A minibinder for phosphoribosyl-ATP pyrophosphatase

The target is phosphoribosyl-ATP pyrophosphatase from Actinomycetota.

Target sequence: MPVHDTLVELEATIVARKGASPEDSYSARLLNNTELLQRKIVEEAHELTLELARPAIAKDRTAEECADLLYHMMVGLVTADVAFADVLQVLEGRR

Starting binder sequence: SNLSDEEVRRELKRLAEENRHLPIDEFARVMYDFVRSIGLSESVANLVSEKIYDKYDIKKVFLPGEEAMRRFVKFIPDRILRIIRRYRNQ

The two are predicted to dock like this:
Amino acid sequence: MPVHDTLVELEATIVARKGASPEDSYSARLLNNTELLQRKIVEEAHELTLELARPAIAKDRTAEECADLLYHMMVGLVTADVAFADVLQVLEGRR
Amino acid sequence: SNLSDEEVRRELKRLAEENRHLPIDEFARVMYDFVRSIGLSESVANLVSEKIYDKYDIKKVFLPGEEAMRRFVKFIPDRILRIIRRYRNQ
Repeated sequence: MPVHDTLVELEATIVARKGASPEDSYSARLLNNTELLQRKIVEEAHELTLELARPAIAKDRTAEECADLLYHMMVGLVTADVAFADVLQVLEGRR
Repeated sequence: SNLSDEEVRRELKRLAEENRHLPIDEFARVMYDFVRSIGLSESVANLVSEKIYDKYDIKKVFLPGEEAMRRFVKFIPDRILRIIRRYRNQ
């Protein structure tokens, strides 16, 4: 399975959580609380920058923080009804 | 407390491993109590608890329960140490 298919599957999982109770699903909690989501995106980005600033990079920790950031960014896209595919198109420089 | 950062890291790893089977609220309490025992405030210990819950919740999104807990236990000590180092002012 290609790596970006993993992110597409994550997108689908988050979409499926739109109807879930915030008490039962972290994704649903974020989907229903824009301020919390915005704070978590910034927090995870900051944690990634701290890992990148280390004199000796801990590769597995850096990957963990980057995955956490990507997850929260994906929740943001779902909240805004922006398809992940549209982000990929921007990165490719084509539409 | 006079524990060095490396001694704190070692103790955090030991505590995470020893308590990996606890429900997450009891795991968080163990870590809360450790942070208090080395002289950090209730406010800092609460930040540690919040980080534990946040990172556990995130891992459960990605992974089945046993794998989520194993990855969480592997990485949580260094995340707690980062908070401790920020607030110790050694």

All structures and binding outcomes described here are computed predictions, with no affinity measurements behind them.

The first trial makes the binder substitution Phe75→Leu in helix 4, where the aromatic ring rests against the target's Asp60, Arg61 and Glu64. The variant ranks worse than the starting design and is set aside. Leucine reaches only Glu64. Nearby, the binder's Arg79 trades its salt bridge with target Asp68 for one with Glu51 and approaches the like-charged Arg61. The broad ring probably covers this patch better than a smaller, branched side chain can.

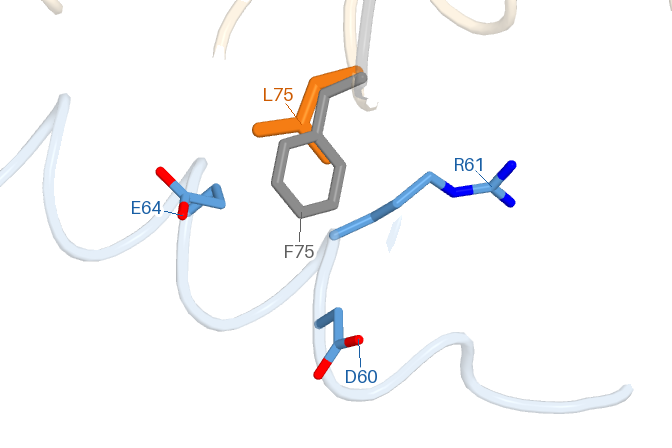
Phe75→Leu, with the old side chain in gray, the new one in orange, and target Asp60, Arg61 and Glu64 in blue. Only one of the repeated predictions is pictured each time, with dashes for its possible hydrogen bonds; the text counts only contacts that most of the models share.

The second trial, Asp78→Pro, replaces a helix 4 residue that lies against target Arg61 and forms a salt bridge with it. The calculation favors the change, and this becomes the best design so far. Proline still touches Arg61, though without the charge pairing. The contacts alone do not explain the gain; proline's restricted backbone may suit the local shape of the binder.

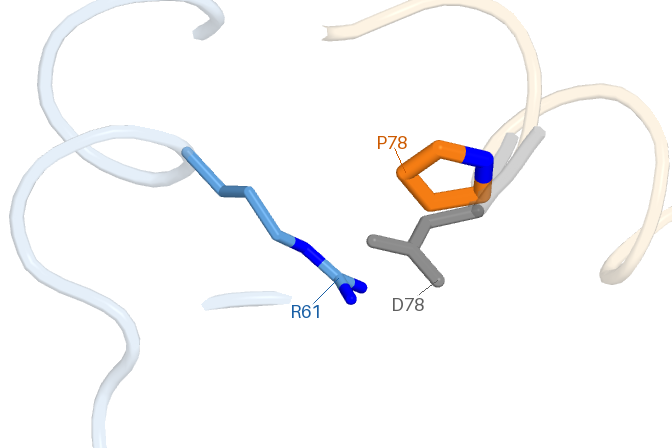
Asp78→Pro beside target Arg61.

With Pro78 in place, the third trial tests Arg71→Lys in helix 4, where the arginine forms a salt bridge with target Glu64. The variant comes out far behind in the prediction and cannot be placed reliably on the target. Since the positive charge is preserved, the likely difference lies in arginine's longer reach or in its flat guanidinium group, which is well shaped for hydrogen bonding to a carboxylate.

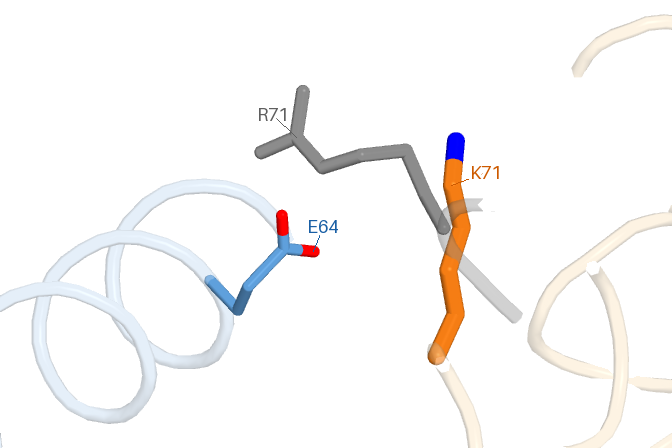
Arg71→Lys, overlaid on the earlier design's pose, with target Glu64.

The fourth trial makes Lys55→His + Phe62→Leu in helix 3. Lys55 pairs with the target's Glu44, Glu47, Glu65 and Asp68, while Phe62 leans on its Leu10 and Ala67. This design ranks far worse, and its binding arrangement is uncertain. Histidine is shorter than lysine and mostly uncharged at neutral pH, so it plausibly serves the acidic cluster poorly, but its effect cannot be separated from that of Leu62.

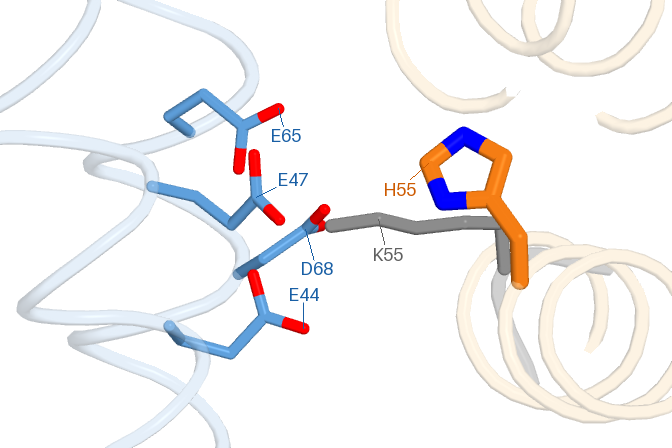
Lys55→His among target Glu44, Glu47, Glu65 and Asp68.

In the fifth trial, Asp57→Asn alters a helix 3 residue that sits against target Tyr26. It is strongly disfavored by the calculation, which finds no dependable placement for the binder. The substitution removes a negative charge with little change in size, and the contact with Tyr26 does not explain why this costs so much in the present sequence.

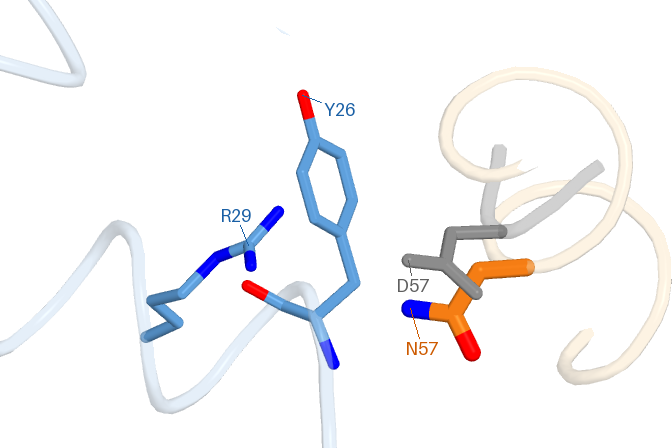
Asp57→Asn, superimposed on the earlier design's pose, with target Tyr26 and Arg29.

The sixth trial combines Asp54→Gln + Pro78→Ser. Asp54, in helix 3, pairs with target Lys40 while lying close to the like-charged Glu43, and Pro78 touches target Arg61. The modelled interaction gets weaker. Gln54 rests on Lys40 and hydrogen bonds to target Glu44, Ser78 stays against Arg61, and target Glu47 switches its salt bridge from the binder's Lys55 to Arg82. The loss could reflect the missing charge pair with Lys40, a more flexible backbone at position 78, or both.

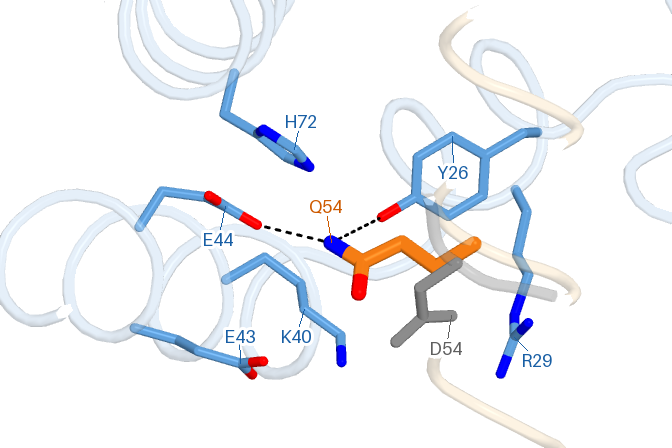
Asp54→Gln with target Tyr26, Arg29, Lys40, Glu43, Glu44 and His72.

The seventh trial introduces Tyr32→Arg + Phe62→Met. Tyr32, in helix 2, has no lasting contact with the target, whereas Phe62 meets target Leu10 and Ala67. The pair comes out ahead in the prediction, and both substitutions join Pro78 in the best design so far. Neither new residue touches the target consistently in this model, so the contacts leave the gain unexplained, and neither substitution can be credited alone.

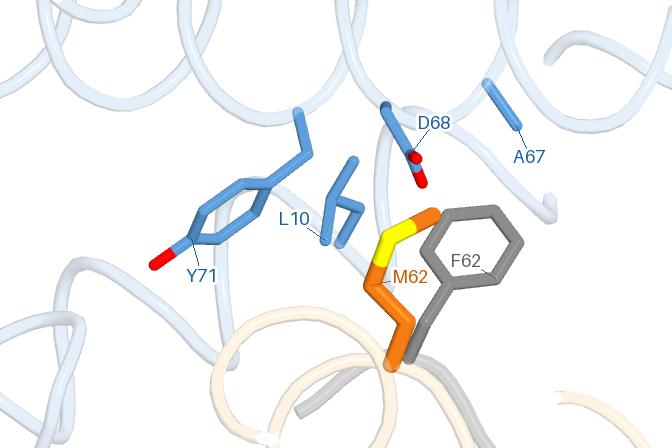
Phe62→Met with target Leu10, Ala67, Asp68 and Tyr71.

The eighth trial is Arg9→Leu + Asp57→Asn + Arg86→Tyr. The binder's Arg9, in helix 1, and Arg86, in helix 4, have no regular partners across the interface. Asp57 now forms a salt bridge with target Arg29 as well as touching Tyr26. The variant ranks far worse, with no well-defined complex. Losing that bridge may contribute in this combination, but so may an indirect effect of replacing the arginines.

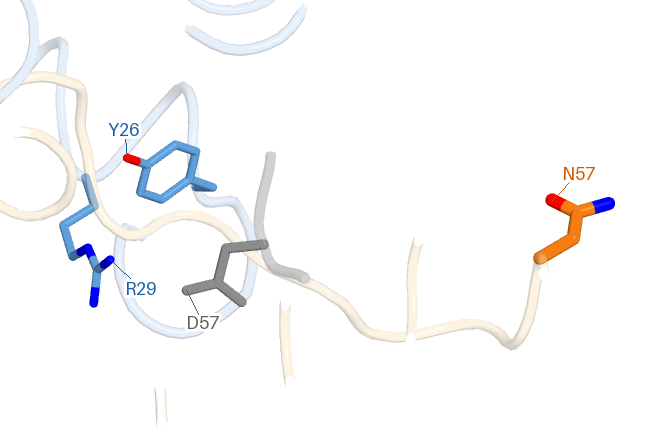
Asp57→Asn near target Tyr26 and Arg29, with the variant laid over the earlier design's pose.

The ninth trial changes neighbors in helix 3, Ile58→Leu + Lys59→Arg. Ile58 nestles against the target's Tyr26, Asp68 and His72, and Lys59 forms salt bridges with its Glu64 and Asp68. The calculation heavily disfavors the pair and leaves the binder's position unresolved. Both substitutions preserve chemical class, which suggests that side-chain shape matters at one or both sites: leucine branches differently, and arginine ends in a bulkier group.

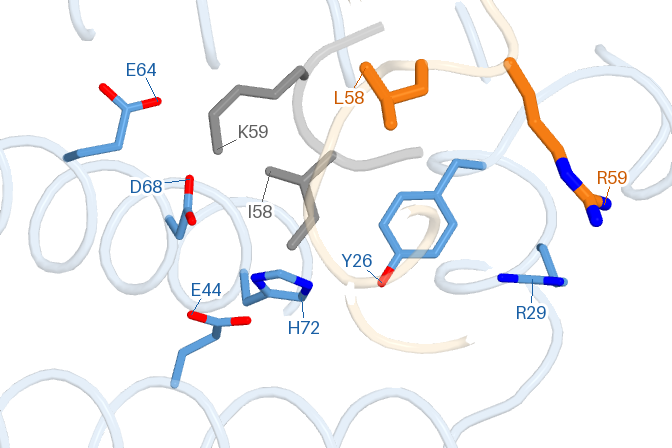
Ile58→Leu + Lys59→Arg, overlaid on the earlier design's pose, with target Tyr26, Arg29, Glu44, Glu64, Asp68 and His72.

The tenth trial makes Lys59→Asn + Met62→Glu + Arg71→Gln. Lys59 and Arg71 both pair with target Glu64, Lys59 also reaches Asp68, and Met62 has no consistent partner. The design falls far behind in the prediction, and no trustworthy binding geometry emerges. Removing positive charges while adding a negative one probably makes the binder a poor match for this acidic stretch of the target.

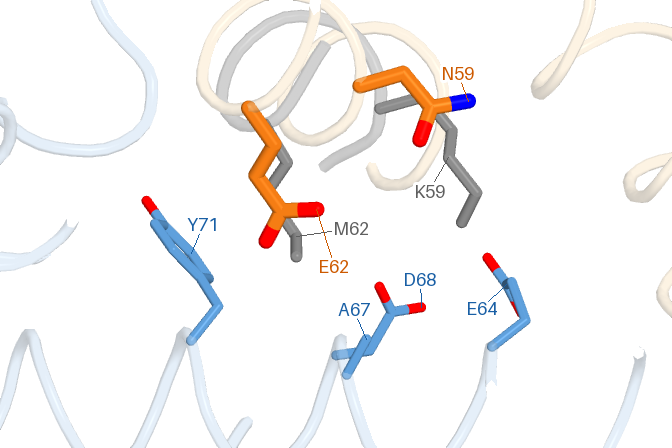
Lys59→Asn + Met62→Glu with target Glu64, Ala67, Asp68 and Tyr71.

The eleventh trial, Phe72→Leu, concerns a helix 4 residue that makes no sustained contact with the target. It ranks far worse, and the model no longer places the binder with confidence. No direct contact accounts for this. The ring may support the binder's own packing, helping to position its neighbors Arg71 and Phe75.

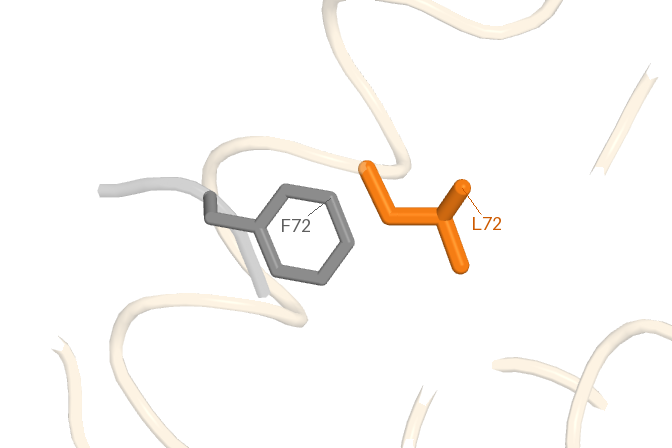
Phe72→Leu, superimposed on the earlier design's pose, with no target residue near enough to be drawn.

The twelfth trial combines Lys55→Ser + Lys59→Arg + Phe75→Met. Between them, the lysines pair with target Glu44, Glu64, Glu65 and Asp68, while Phe75 covers Asp60, Arg61 and Glu64. The modelled interaction gets much weaker. The binder shifts, none of the new residues holds a contact, and its Arg82 loses a salt bridge with target Glu51. Altering charged and aromatic anchors together probably leaves too little to hold the original arrangement.

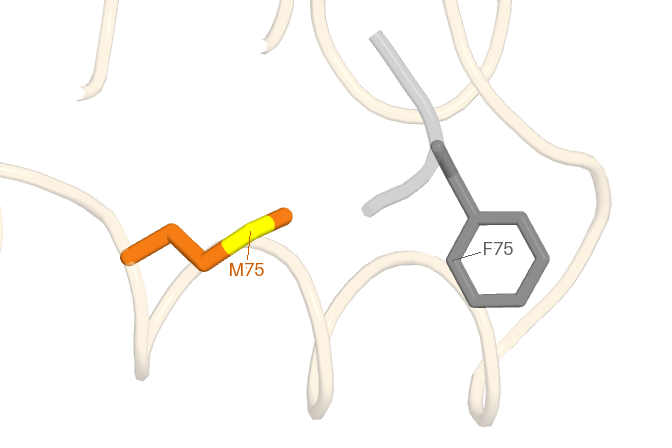
Phe75→Met, with the old binder laid over the new pose and no target residue close enough to be drawn.

The thirteenth trial tests Lys51→Leu + Asp57→Phe + Pro78→Lys. Lys51, in helix 3, pairs with target Glu43 and Glu47; Asp57 meets target Tyr26 and Arg29; and Pro78 rests on target Arg61. The combination is strongly disfavored by the calculation. Leu51 has no stable partner, Phe57 only grazes Tyr26, and Lys78 puts a positive charge against Arg61. The binder's Asp54 picks up Tyr26 and Arg29, but its Lys55 loses target Glu65. Lost charge pairs and added repulsion are plausible causes.

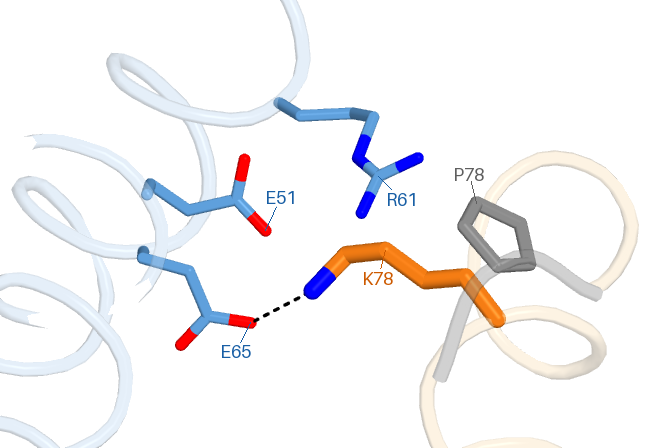
Pro78→Lys with target Glu51, Arg61 and Glu65.

The fourteenth trial makes Phe75→Leu + Arg82→Glu in helix 4. Phe75 covers the patch around target Arg61, while Arg82 lies on target Leu50, pairs with Glu51 and sits near the like-charged Arg61. The result ranks far worse. The binder moves, with Leu75 just brushing target Glu64, Glu65 and Asp68, and Glu82 retaining only the Leu50 contact. Leu75 was already unfavorable alone, and a negative charge near Glu51 may add to the cost.

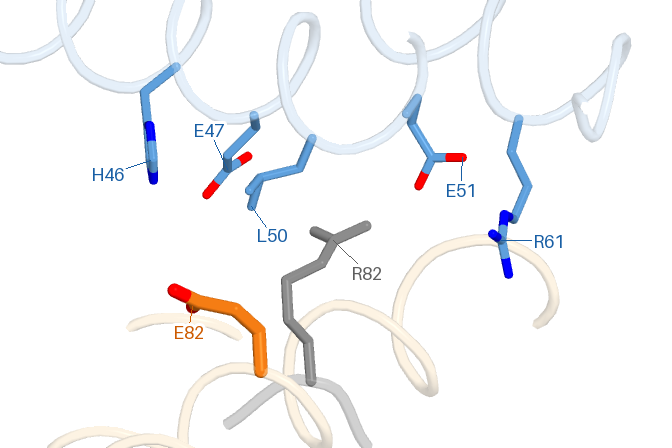
Arg82→Glu with target His46, Glu47, Leu50, Glu51 and Arg61.

In the fifteenth trial, Lys59→Gln + Arg71→Trp + Phe75→Leu replaces binder residues that all converge on target Glu64. The variant comes out far behind in the prediction. Gln59 scarcely reaches Glu64, Trp71 finds no lasting partner, and Leu75 keeps Glu64 but loses target Asp60 and Arg61. A new salt bridge from binder Arg79 to target Asp68 apparently cannot make up for the charge pairing and packing lost around Glu64.

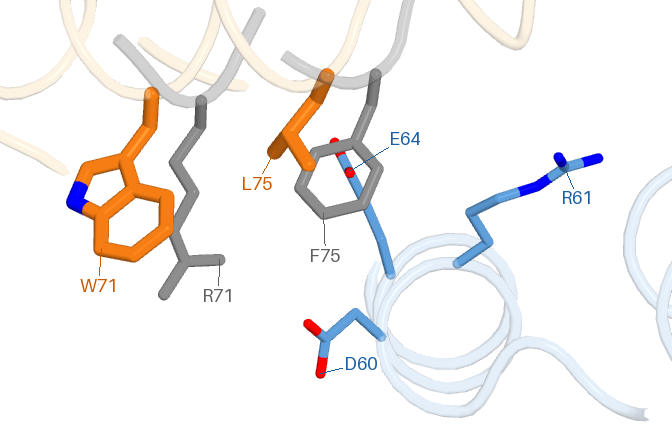
Arg71→Trp + Phe75→Leu with target Asp60, Arg61 and Glu64.

The sixteenth trial is Asp57→Trp + Phe75→Asn, changing the binder's contacts with target Tyr26 and Arg29 and with the patch around target Arg61. The modelled interaction becomes far weaker. Trp57 keeps Tyr26 but not the bridge to Arg29, and Asn75 only skims the surface that the ring covered. The binder's Lys59, Arg71 and Arg79 lose salt bridges with target Asp68, Glu64 and Glu65, respectively, suggesting that the altered packing also disturbs the surrounding charge pairs.

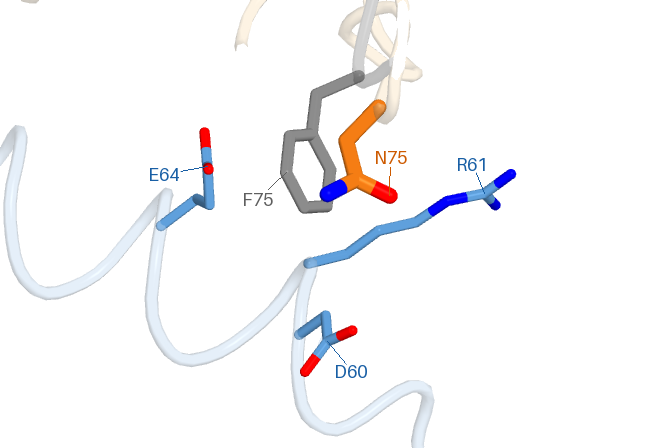
Phe75→Asn beside target Asp60, Arg61 and Glu64.

The seventeenth trial combines Asp57→Asn + Arg82→Asn + Arg86→Tyr. Asp57 meets target Tyr26 and Arg29, Arg82 meets target Leu50 and Glu51 close to Arg61, and Arg86 has no regular partner. The design ranks better, and all three substitutions are kept. Asn57 stays on Tyr26 and Asn82 on Leu50, both without salt bridges, while Tyr86 makes no lasting contact. The binder's Asp54 now pairs with Arg29 and is no longer close to target Glu43, and its Ile58 gains target Tyr71. Reduced repulsion at positions 54 and 82 may explain the gain, though no substitution is isolated. Asn57 was strongly disfavored in the fifth trial, so its acceptability appears to depend on the surrounding sequence.

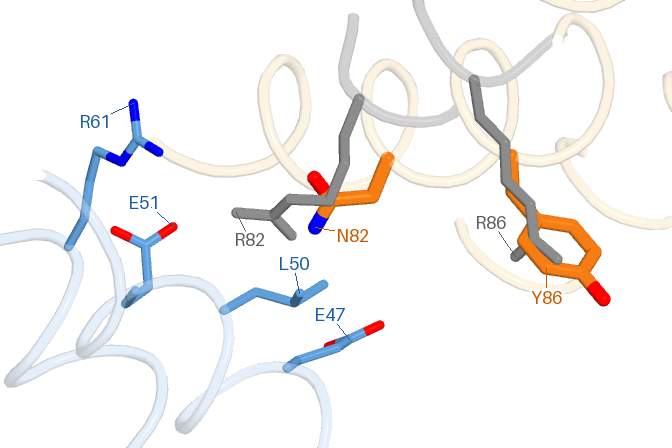
Arg82→Asn + Arg86→Tyr with target Glu47, Leu50, Glu51 and Arg61.

The best design overall carries Tyr32→Arg + Asp57→Asn + Phe62→Met + Asp78→Pro + Arg82→Asn + Arg86→Tyr. It ranks far better than the starting design, and its interface is predicted with confidence.

Final binder sequence: SNLSDEEVRRELKRLAEENRHLPIDEFARVMRDFVRSIGLSESVANLVSEKIYDKYNIKKVMLPGEEAMRRFVKFIPPRILNIIRYYRNQ

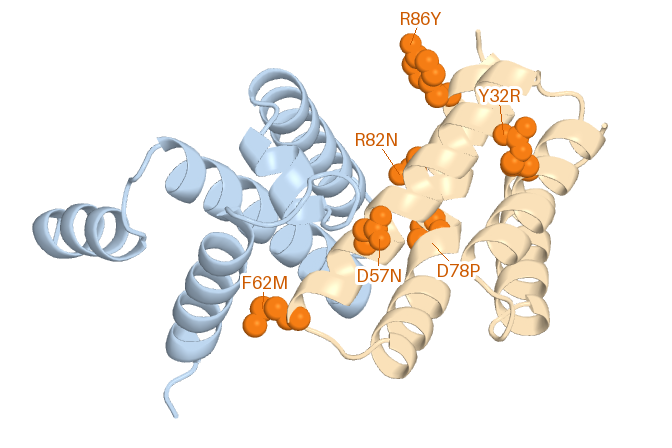
The whole final complex, with the target in pale blue, the binder in pale orange, and side chains that differ from the start as orange spheres.

Against this target, the predictions favor a binder whose helices 3 and 4 present long, positive side chains to an acidic surface. The binder's Lys51 pairs with target Glu43 and Glu47, Lys55 with Glu44, Glu47, Glu65 and Asp68, and Lys59 with Glu64 and Asp68. From helix 4, Arg71 pairs with target Glu64, Lys74 with Asp60, and Arg79 with Glu51 and Glu65. The binder's Asp54 supplies the opposite charge where the target offers Arg29 and Lys40.

Among these charges, the favored packing puts an aromatic ring at binder position 75 and proline at 78, both against target Arg61. The binder's nonpolar Ile58, Val61 and Met62 cover a surface that includes target Leu10, Tyr26, Tyr71 and His72. Neutral asparagines serve at binder positions 57 and 82, at least in the final combination.

The predictions argue against replacing the binder's Phe72 or Phe75 with leucine, or its Arg71 with lysine, each of which is disfavored on its own. They also disfavor every tested combination that removes positive charge from position 51, 55 or 59, although those effects are not isolated. Even a conservative substitution can be costly in these models, which favor side chains that match the target in shape and reach as well as charge.